Target, an AA9 family lytic polysaccharide monooxygenase from leotiomyceta: MKTFAAATLLLATLAEVAQGHYIFQYLTANGAKGAKYQNVRTNSNYNSPVTSLSSNDLRCNVGASSGGGNTTTVSVAAGSSVSFTADTAVYHQGPVSFYMTKVSDAVAADGSTDWFKIKEIGPSFSGGQAKWDMSLTYSVQLPSCISAGDYLLRIEQLGIHNPGSPPQFYVACAQVKVTGGGSGSPKPTVKIPGHVKSSDPGYTANIYNNFNSYIVPGPKVATC

Starting binder, a nanobody: QVQLVETGGGLVQAGGSLRLSCAASGNIFAILYMGWFRQAPGKQRELVAAIYFDGSTEYADSVKGRFTISRDNTKGSVYLQMNSLKPEDTAVYYCAAIVLPNETRAEDYWGRGTQVTVSS

Computed backbone of the complex, before any changes:
Amino acid sequence: MKTFAAATLLLATLAEVAQGHYIFQYLTANGAKGAKYQNVRTNSNYNSPVTSLSSNDLRCNVGASSGGGNTTTVSVAAGSSVSFTADTAVYHQGPVSFYMTKVSDAVAADGSTDWFKIKEIGPSFSGGQAKWDMSLTYSVQLPSCISAGDYLLRIEQLGIHNPGSPPQFYVACAQVKVTGGGSGSPKPTVKIPGHVKSSDPGYTANIYNNFNSYIVPGPKVATC
Amino acid sequence: QVQLVETGGGLVQAGGSLRLSCAASGNIFAILYMGWFRQAPGKQRELVAAIYFDGSTEYADSVKGRFTISRDNTKGSVYLQMNSLKPEDTAVYYCAAIVLPNETRAEDYWGRGTQVTVSS
């Protein structure tokens, strides 16, 4: 006999889904799009964002402090390009950033090691208008200078479309094994949480008021 | 390919009410969410209210408790009920929509605006 506990769980699940909008679920590597969550960690909050600046959930999303289920590590060459694909196109204005952290084991890593940013995507400004990159798929080239080994590769899209509400972090981690590469030590590095501060102008920006420049929150893109 | 047309603006005394309507035409089933923005003379455009495809809503602090956004999904229409109007609510009000016309990119569309003037 079904219990009211099952009905209560369904209502709680629907309330969480009602607050979220999209989530990154796929990694394309070596010219092949992986299956859903094949190389991207699963999460327990569906497509809902993370909104706390101090939560460890900013690393790889809620419930994703390690690889789960069938999520595996894919080998990719340093200097090659990979892509993240969401379940639907991103539709909240805001920047996209990519981070990596070298780890001892991509399946086990909790994201507590030092992260470096490898790409950021802000708005373009043309004719006095900002245009945000609101795409289904985002690509990044891995630095050629990084050492071979296991990494977490993290995408972050920060929704800043509603200035009266906390910005929304849409984050996911892929598990990658970098082949080739060099002996570079990318700098700067940061811990996550802590890479974005409430005082960052790109975090607090009102994109509807005199908006003609933008600084993507977080560290500068790292160099070797 | 969505067109947005605002109606319902006008002149009203402080303390009064207006109801704005935004009619969408074209590929209305691709609309993910709609919202209202406003721009007063010499001021920057600001968000007033938004309603998402799941029915959740967001409001600017300056209008909470006075303005209510609602929608009719079957018509692709969004409404803004504005109560207890103040002179500082005077602005051109714009309807905006986020549209997903294909699976690869979202786009934003804007109406031409409707004037709201609140006299003291």
């Amino acid at each position: 006999m079904k219990t009211f506990a099952a009905a209560t769980l369904l209502l709680a699940t629907l309330a969480e889904v009602a607050q979220g909008h999209y989530i990154f679920q796929y990694l394309t590597a070596n010219g092949a799009k992986g299956a859903k969550y094949q190389n991207v960690r699963t999460n327990s909050n569906y497509n809902s964002p993370v909104t706390s600046l101090s939560s460890n959930d900013l690393r790889c999303n809620v419930g994703a402090s390690s690889g789960g289920g069938n999520t595996t590590t894919v080998s990719v060459a340093a200097g090659s390009s990979v892509s993240f694909t969401a379940d639907t196109a991103v539709y909240h204005q805001g920047p996209v950033s990519f981070y990596m952290t070298k780890v001892s084991d991509a399946v086990a890593a909790d994201g507590s090691t030092d992260w470096f940013k490898i790409k950021e995507i802000g708005p373009s400004f043309s004719g006095g208008q900002a245009k945000w990159d609101m795409s289904l798929t985002y690509s990044v080239q891995l630095p050629s200078c990084i050492s071979a080994g296991d990494y977490l590769l993290r995408i972050e899209q920060l929704g800043i479309h509603n200035p009266g509400s906390p910005p929304q972090f849409y984050v996911a981690c892929a598990q990658v094994k970098v082949t080739g590469g060099g002996s570079g030590s990318p700098k700067p590095t940061v811990k996550i949480p802590g890479h974005v501060k409430s005082s960052d102008p790109g975090y607090t920006a009102n994109i509807y008021n005199n908006f003609n420049s933008y600084i993507v929150p977080g560290p500068k893109v790292a160099t070797c | 390919q969505v067109q947005l047309v605002e109606t319902g603006g006008g002149l009203v005394q402080a303390g009064g009410s207006l109801r704005l309507s935004c009619a969408a035409s074209g590929n209305i089933f691709a609309i993910l969410y709609m919202g209202w923005f406003r721009q007063a003379p010499g001021k920057q455009r600001e968000l007033v209210a938004a309603i998402y495809f799941d029915g959740s809503t967001e409001y600017a602090d300056s209008v909470k408790g006075r303005f209510t956004i609602s929608r009719d999904n079957t018509k692709g229409s969004v409404y803004l009920q504005m109560n207890s109007l103040k002179p500082e609510d005077t602005a051109v009000y714009y309807c905006a929509a986020i549209v997903l016309p294909n699976e690869t990119r979202a786009e934003d569309y804007w109406g031409r605006g409707t004037q709201v003037t609140v006299s003291s």

The site lay in the target's loops, around Tyr91 and His92, the stretch from Asp133 to Leu136, Asn162, and Tyr208 and Asn209. All three binder CDRs and part of the framework met it. Numbering is sequential along each chain, not an antibody scheme, and every swap was in the binder. However plausible, the structures and binding effects described here were computed, not measured.

## Mutant 1: Tyr52Lys/Glu58Leu

In CDR2, Tyr52 rested against target His21 and His92, and Glu58 hydrogen-bonded to target Asn162. Predicted binding was weaker than for the starting design. No reliable pose emerged. Leucine's side chain cannot hydrogen-bond, and a charged lysine may have suited the histidines poorly.

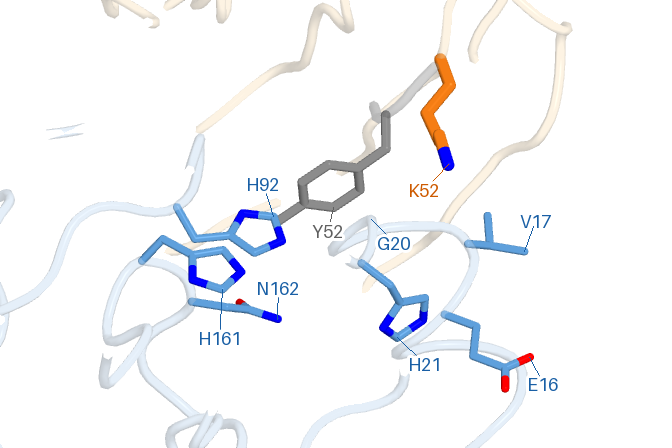
Tyr52Lys near target His21 and His92, with the old side chain gray, the new one orange and target residues blue. These views use one predicted model apiece and draw its polar contacts as dashes; the discussion ignores those that don't recur across predictions.

## Mutant 2: Ile98Met/Ala106Gly

Both CDR3 residues contacted target Tyr91, and Ala106 also met target Met134 through packing and a backbone hydrogen bond. Computed binding went down sharply. The complex could not be modelled with confidence; two more flexible residues may have loosened this hydrophobic patch.

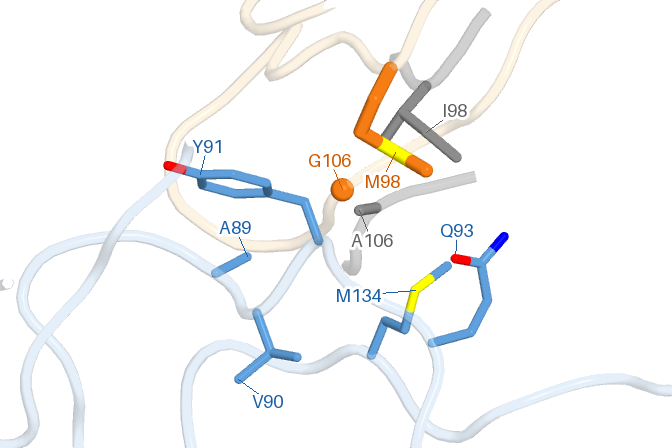
Ala106Gly and Ile98Met near target Tyr91 and Met134.

## Mutant 3: Ile28Leu/Gly55Tyr/Asp108Glu

Ile28 (CDR1) and Gly55 (CDR2) had no stable contacts, while Asp108 (CDR3) grazed target Gln93. The mutant scored far above the start and became the working design.

Glu108 hydrogen-bonded to Gln93, plausibly because its extra methylene gave it the reach, whereas Leu28 and Tyr55 made no lasting contact. Ile98 gained target Met134, Tyr52 moved from target His21 to Gly20, and Tyr33 and Leu47 lost target Tyr91 and Asn162, respectively. The new bond was a likely contributor, but was not tested alone.

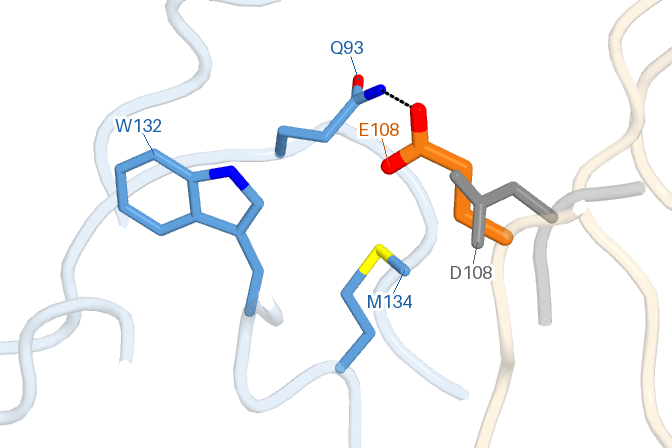
Asp108Glu near target Gln93, Trp132 and Met134.

## Mutant 4: Phe53Val/Tyr55Gly

In CDR2, Phe53 lay against target Tyr91, and Tyr55, here returned to glycine, had no stable partner. The pair was predicted to improve binding, making this the working design. Val53 only brushed Tyr91, and Gly55 remained free of contacts. The contacts did not explain the gain.

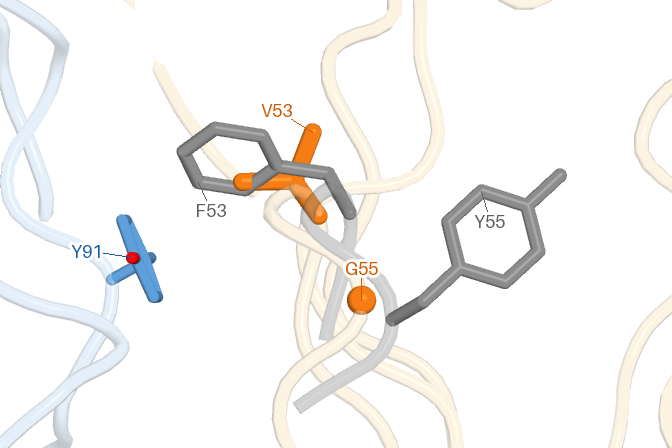
Phe53Val and Tyr55Gly with target Tyr91.

## Mutant 5: Tyr52Phe/Glu58Arg/Ala106Phe

Tyr52 packed against target Gly20 and His92, Glu58 now only skimmed target Asn162, and Ala106 held target Met134. Predicted binding was much weaker. With no dependable pose, one inference was that phenylalanine overfilled position 106, though the lost hydroxyl and reversed charge could also have mattered.

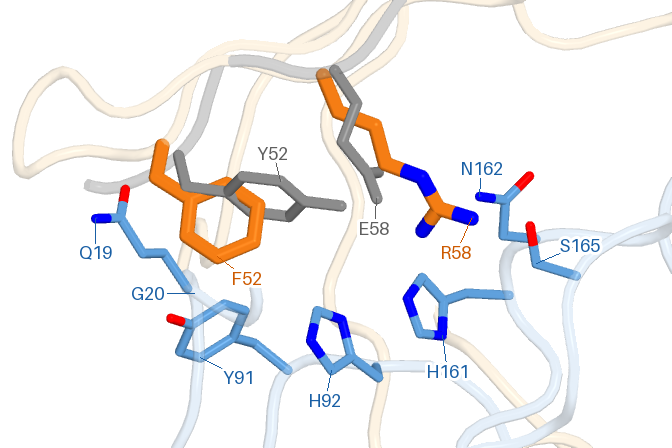
Tyr52Phe and Glu58Arg, laid onto the earlier pose, near target Gly20, His92 and Asn162.

## Mutant 6: Glu58Tyr/Leu100Val

Glu58 and CDR3 Leu100 lightly touched target Asn162 and Ala89, respectively. This mutant scored below the working design. Tyr58 packed against Asn162, and Val100 lost its contact. Tyr52 left target Gly20 for His161 and a hydrogen bond to Asn162, while Ala106 stopped packing on target Met134. The new contacts apparently did not repay those lost.

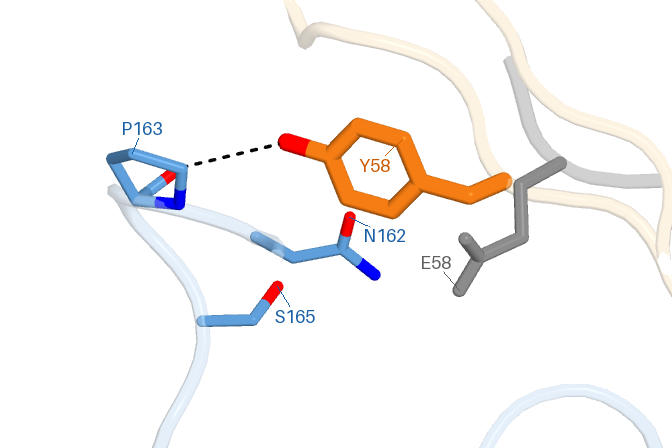
Glu58Tyr near target Asn162, Pro163 and Ser165.

## Mutant 7: Ile98Val/Ala106Leu/Glu107Asp

All three CDR3 residues met target Met134, Glu107 only marginally, and Ile98 also contacted target Tyr91. The swaps were predicted to impair binding severely. No trustworthy pose was found. Valine may have left a gap while leucine crowded the backbone pairing at 106.

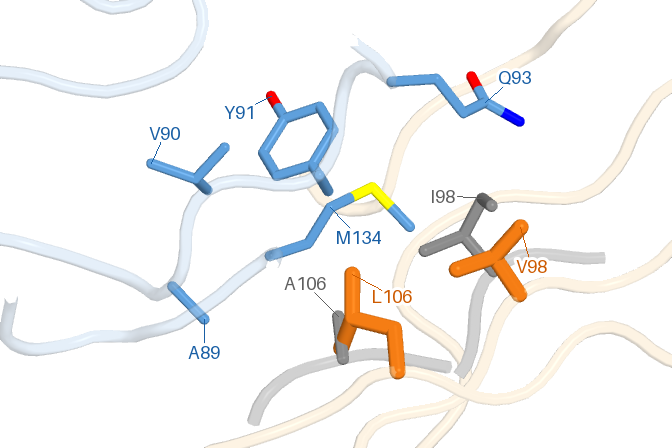
Ala106Leu and Ile98Val near target Tyr91 and Met134.

## Mutant 8: Tyr33Glu/Val53Ser/Ile98Ala

Tyr33 (CDR1) had no stable contact, Val53 brushed target Tyr91, and Ile98 bridged Tyr91 and target Met134. Computed binding fell steeply. Ala98 kept only a faint touch on Tyr91, Ser53 lost it, and Tyr52 left target Gly20. Glu33 and Ala106 gained Tyr91 contacts, which probably could not replace isoleucine's nonpolar bulk.

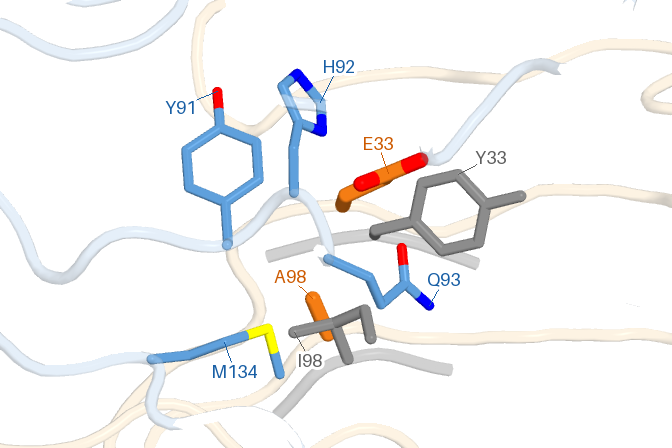
Ile98Ala and Tyr33Glu near target Tyr91 and Met134.

## Mutant 9: Arg105Glu/Ala106Gly

CDR3 Arg105 formed a salt bridge with target Asp133 and a hydrogen bond with target Ser135, beside the Ala106 contact with target Met134. Predicted binding was weaker. Glu105 lost both interactions, and its negative charge probably suited Asp133 poorly. Gly106 kept the backbone bond but not the packing, and Tyr52 shifted from target Gly20 to Tyr91.

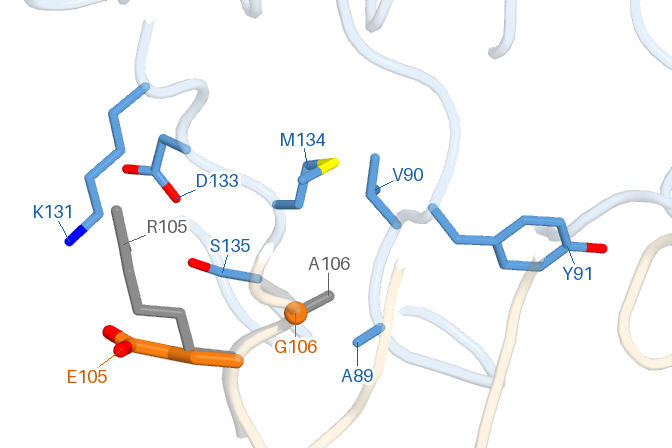
Arg105Glu and Ala106Gly near target Asp133, Met134 and Ser135.

## Mutant 10: Leu32Ile/Glu103Asn/Thr104Ser

CDR1 Leu32 lay against target Tyr91. In CDR3, Glu103 grazed target Leu136, and Thr104 paired with its backbone. The mutant scored far below the working design. All three contacts survived, while in the framework Leu47 gained target Asn162 and Arg45 lost a backbone hydrogen bond to target Asn209. These changes did not readily explain so large a drop.

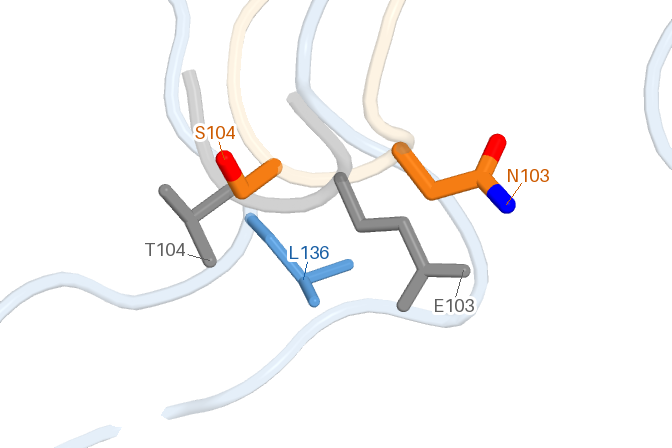
Thr104Ser and Glu103Asn near target Leu136.

## Mutant 11: Asp54Glu/Glu58Ala/Ile98Val

CDR2 Asp54 hydrogen-bonded to the backbone of target Gly20, Glu58 skimmed target Asn162, and Ile98 contacted target Tyr91 and Met134. Computed binding went down markedly.

In a shifted pose, Glu54 lay against target Gln19 and Gly20 without the bond, Ala58 still skimmed Asn162, and Val98 only grazed Tyr91. Arg45 lost its bond to target Asn209, and Tyr52 traded Gly20 for target His161. Side-chain length seemed to matter at 54, 98 or both.

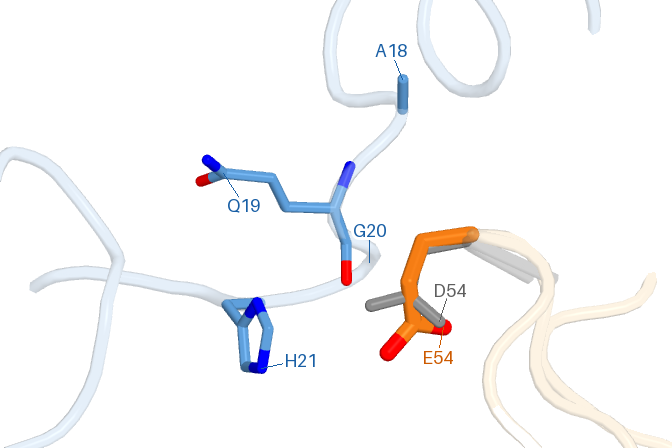
Asp54Glu, with the old binder laid onto the new pose, near target Gln19 and Gly20.

## Mutant 12: Tyr52Val/Ser56Asn

Tyr52 contacted target Gly20 and His92, and Ser56, also in CDR2, contacted target Gln19. Predicted binding was essentially unchanged, and the working design was kept. Val52 settled against target His21 and Asn56 against target Ala18. An aromatic ring at 52 therefore appeared dispensable, at least alongside Asn56.

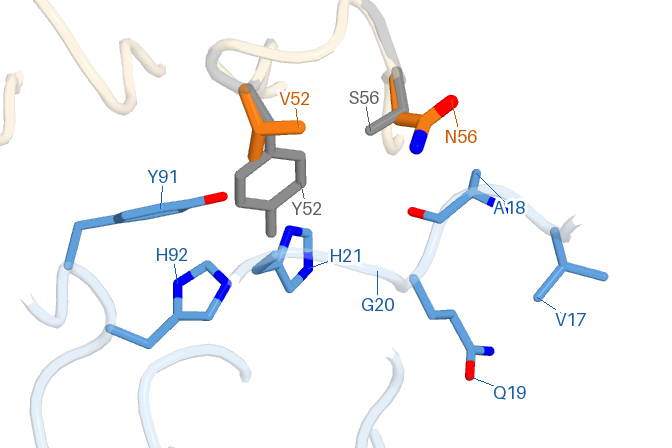
Tyr52Val and Ser56Asn, with the old binder laid onto the new pose, near target Ala18, Gln19, His21 and His92.

## Mutant 13: Glu58Leu/Thr104Ile/Ala106Trp

Glu58 lightly touched target Asn162, while Thr104 and Ala106 paired with the backbones of target Leu136 and Met134. The swaps were predicted to impair binding greatly. The pose was uncertain, but tryptophan may have been too bulky for the two backbones to approach.

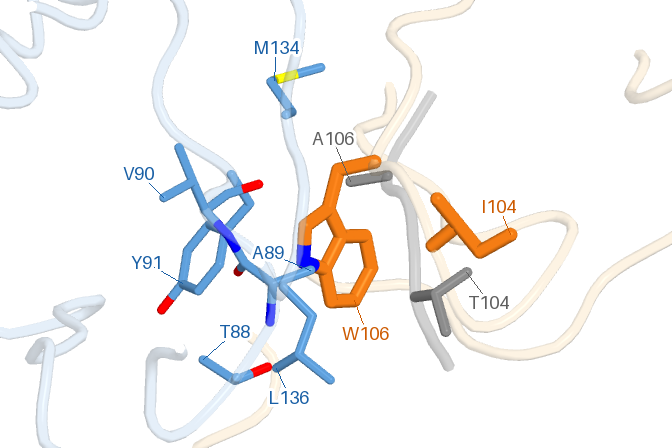
Ala106Trp and Thr104Ile, laid onto the earlier pose, near target Tyr91, Met134 and Leu136.

## Mutant 14: Val53Thr/Asp54Tyr/Ser56Pro

These CDR2 residues respectively brushed target Tyr91, hydrogen-bonded to target Gly20 and contacted target Gln19. Computed binding dropped substantially.

The pose shifted: Thr53 lost its contact, Tyr54 merely grazed target Ala12, Leu14 and Ala18, and Pro56 stayed on Gln19. Arg45 lost its bond to target Asn209, although Tyr52 and Ala106 gained Tyr91 and Leu47 gained target Asn162. Losing the aspartate's bond, or stiffening the loop with proline, may have been responsible.

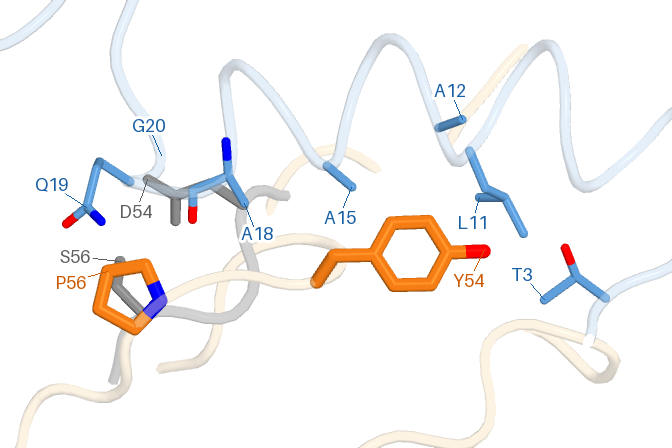
Asp54Tyr and Ser56Pro, with the old binder laid onto the new pose, near target Ala18, Gln19 and Gly20.

## Mutant 15: Leu32Ala/Asp54Thr/Ala106Leu

Leu32 contacted target Tyr91, Asp54 bonded to target Gly20, and Ala106 paired with target Met134. Predicted binding was far weaker. No reliable pose resulted, as with every enlargement at 106, though reduced packing at 32 and the missing carboxylate at 54 could have contributed.

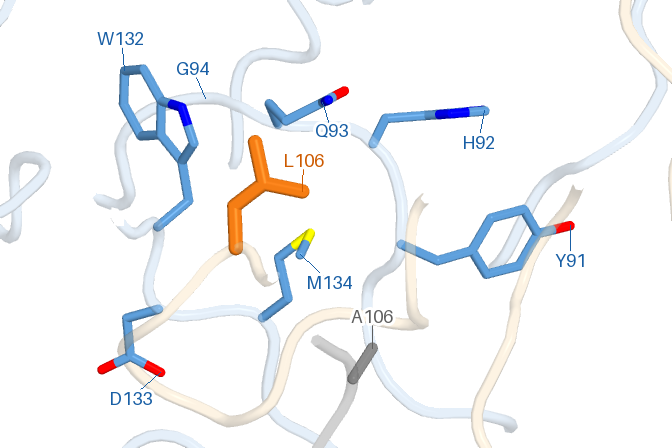
Ala106Leu, laid onto the earlier pose, near target Tyr91, Gln93 and Met134.

## What the predictions favored

Mutant 4 was the best overall. It carried Ile28Leu/Phe53Val/Asp108Glu, had a confidently modelled interface and scored far above the start.

Its sequence: QVQLVETGGGLVQAGGSLRLSCAASGNLFAILYMGWFRQAPGKQRELVAAIYVDGSTEYADSVKGRFTISRDNTKGSVYLQMNSLKPEDTAVYYCAAIVLPNETRAEEYWGRGTQVTVSS

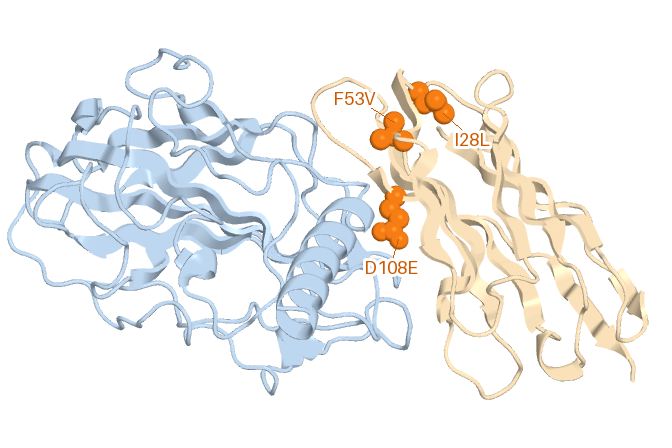
The final complex, with the target pale blue, the binder pale orange and side chains differing from the start as orange spheres.

Because swaps came in groups, preferences at single positions remained inferences. The predictions favored branched nonpolar residues against target Tyr91 and Met134, with Leu32 on the former and Ile98 on both. They also favored backbone pairing of binder Thr104 and a small Ala106 with target Leu136 and Met134.

Around this core, the preferred polar contacts were a positive Arg105 for target Asp133 and Ser135, a long Glu108 for target Gln93, and a short Asp54 for the target Gly20 backbone. Framework Phe37, Gln44, Arg45 and Trp110 met target Tyr208 and Asn209 but were never varied. Positions 52 and 56 tolerated valine and asparagine together.

The predictions argued against bulk at 106, negative charge at 105, and replacing Ile98 or Asp54. Every mutant that replaced Leu32 or Glu58 also scored lower, although Glu58 made little contact in the best design.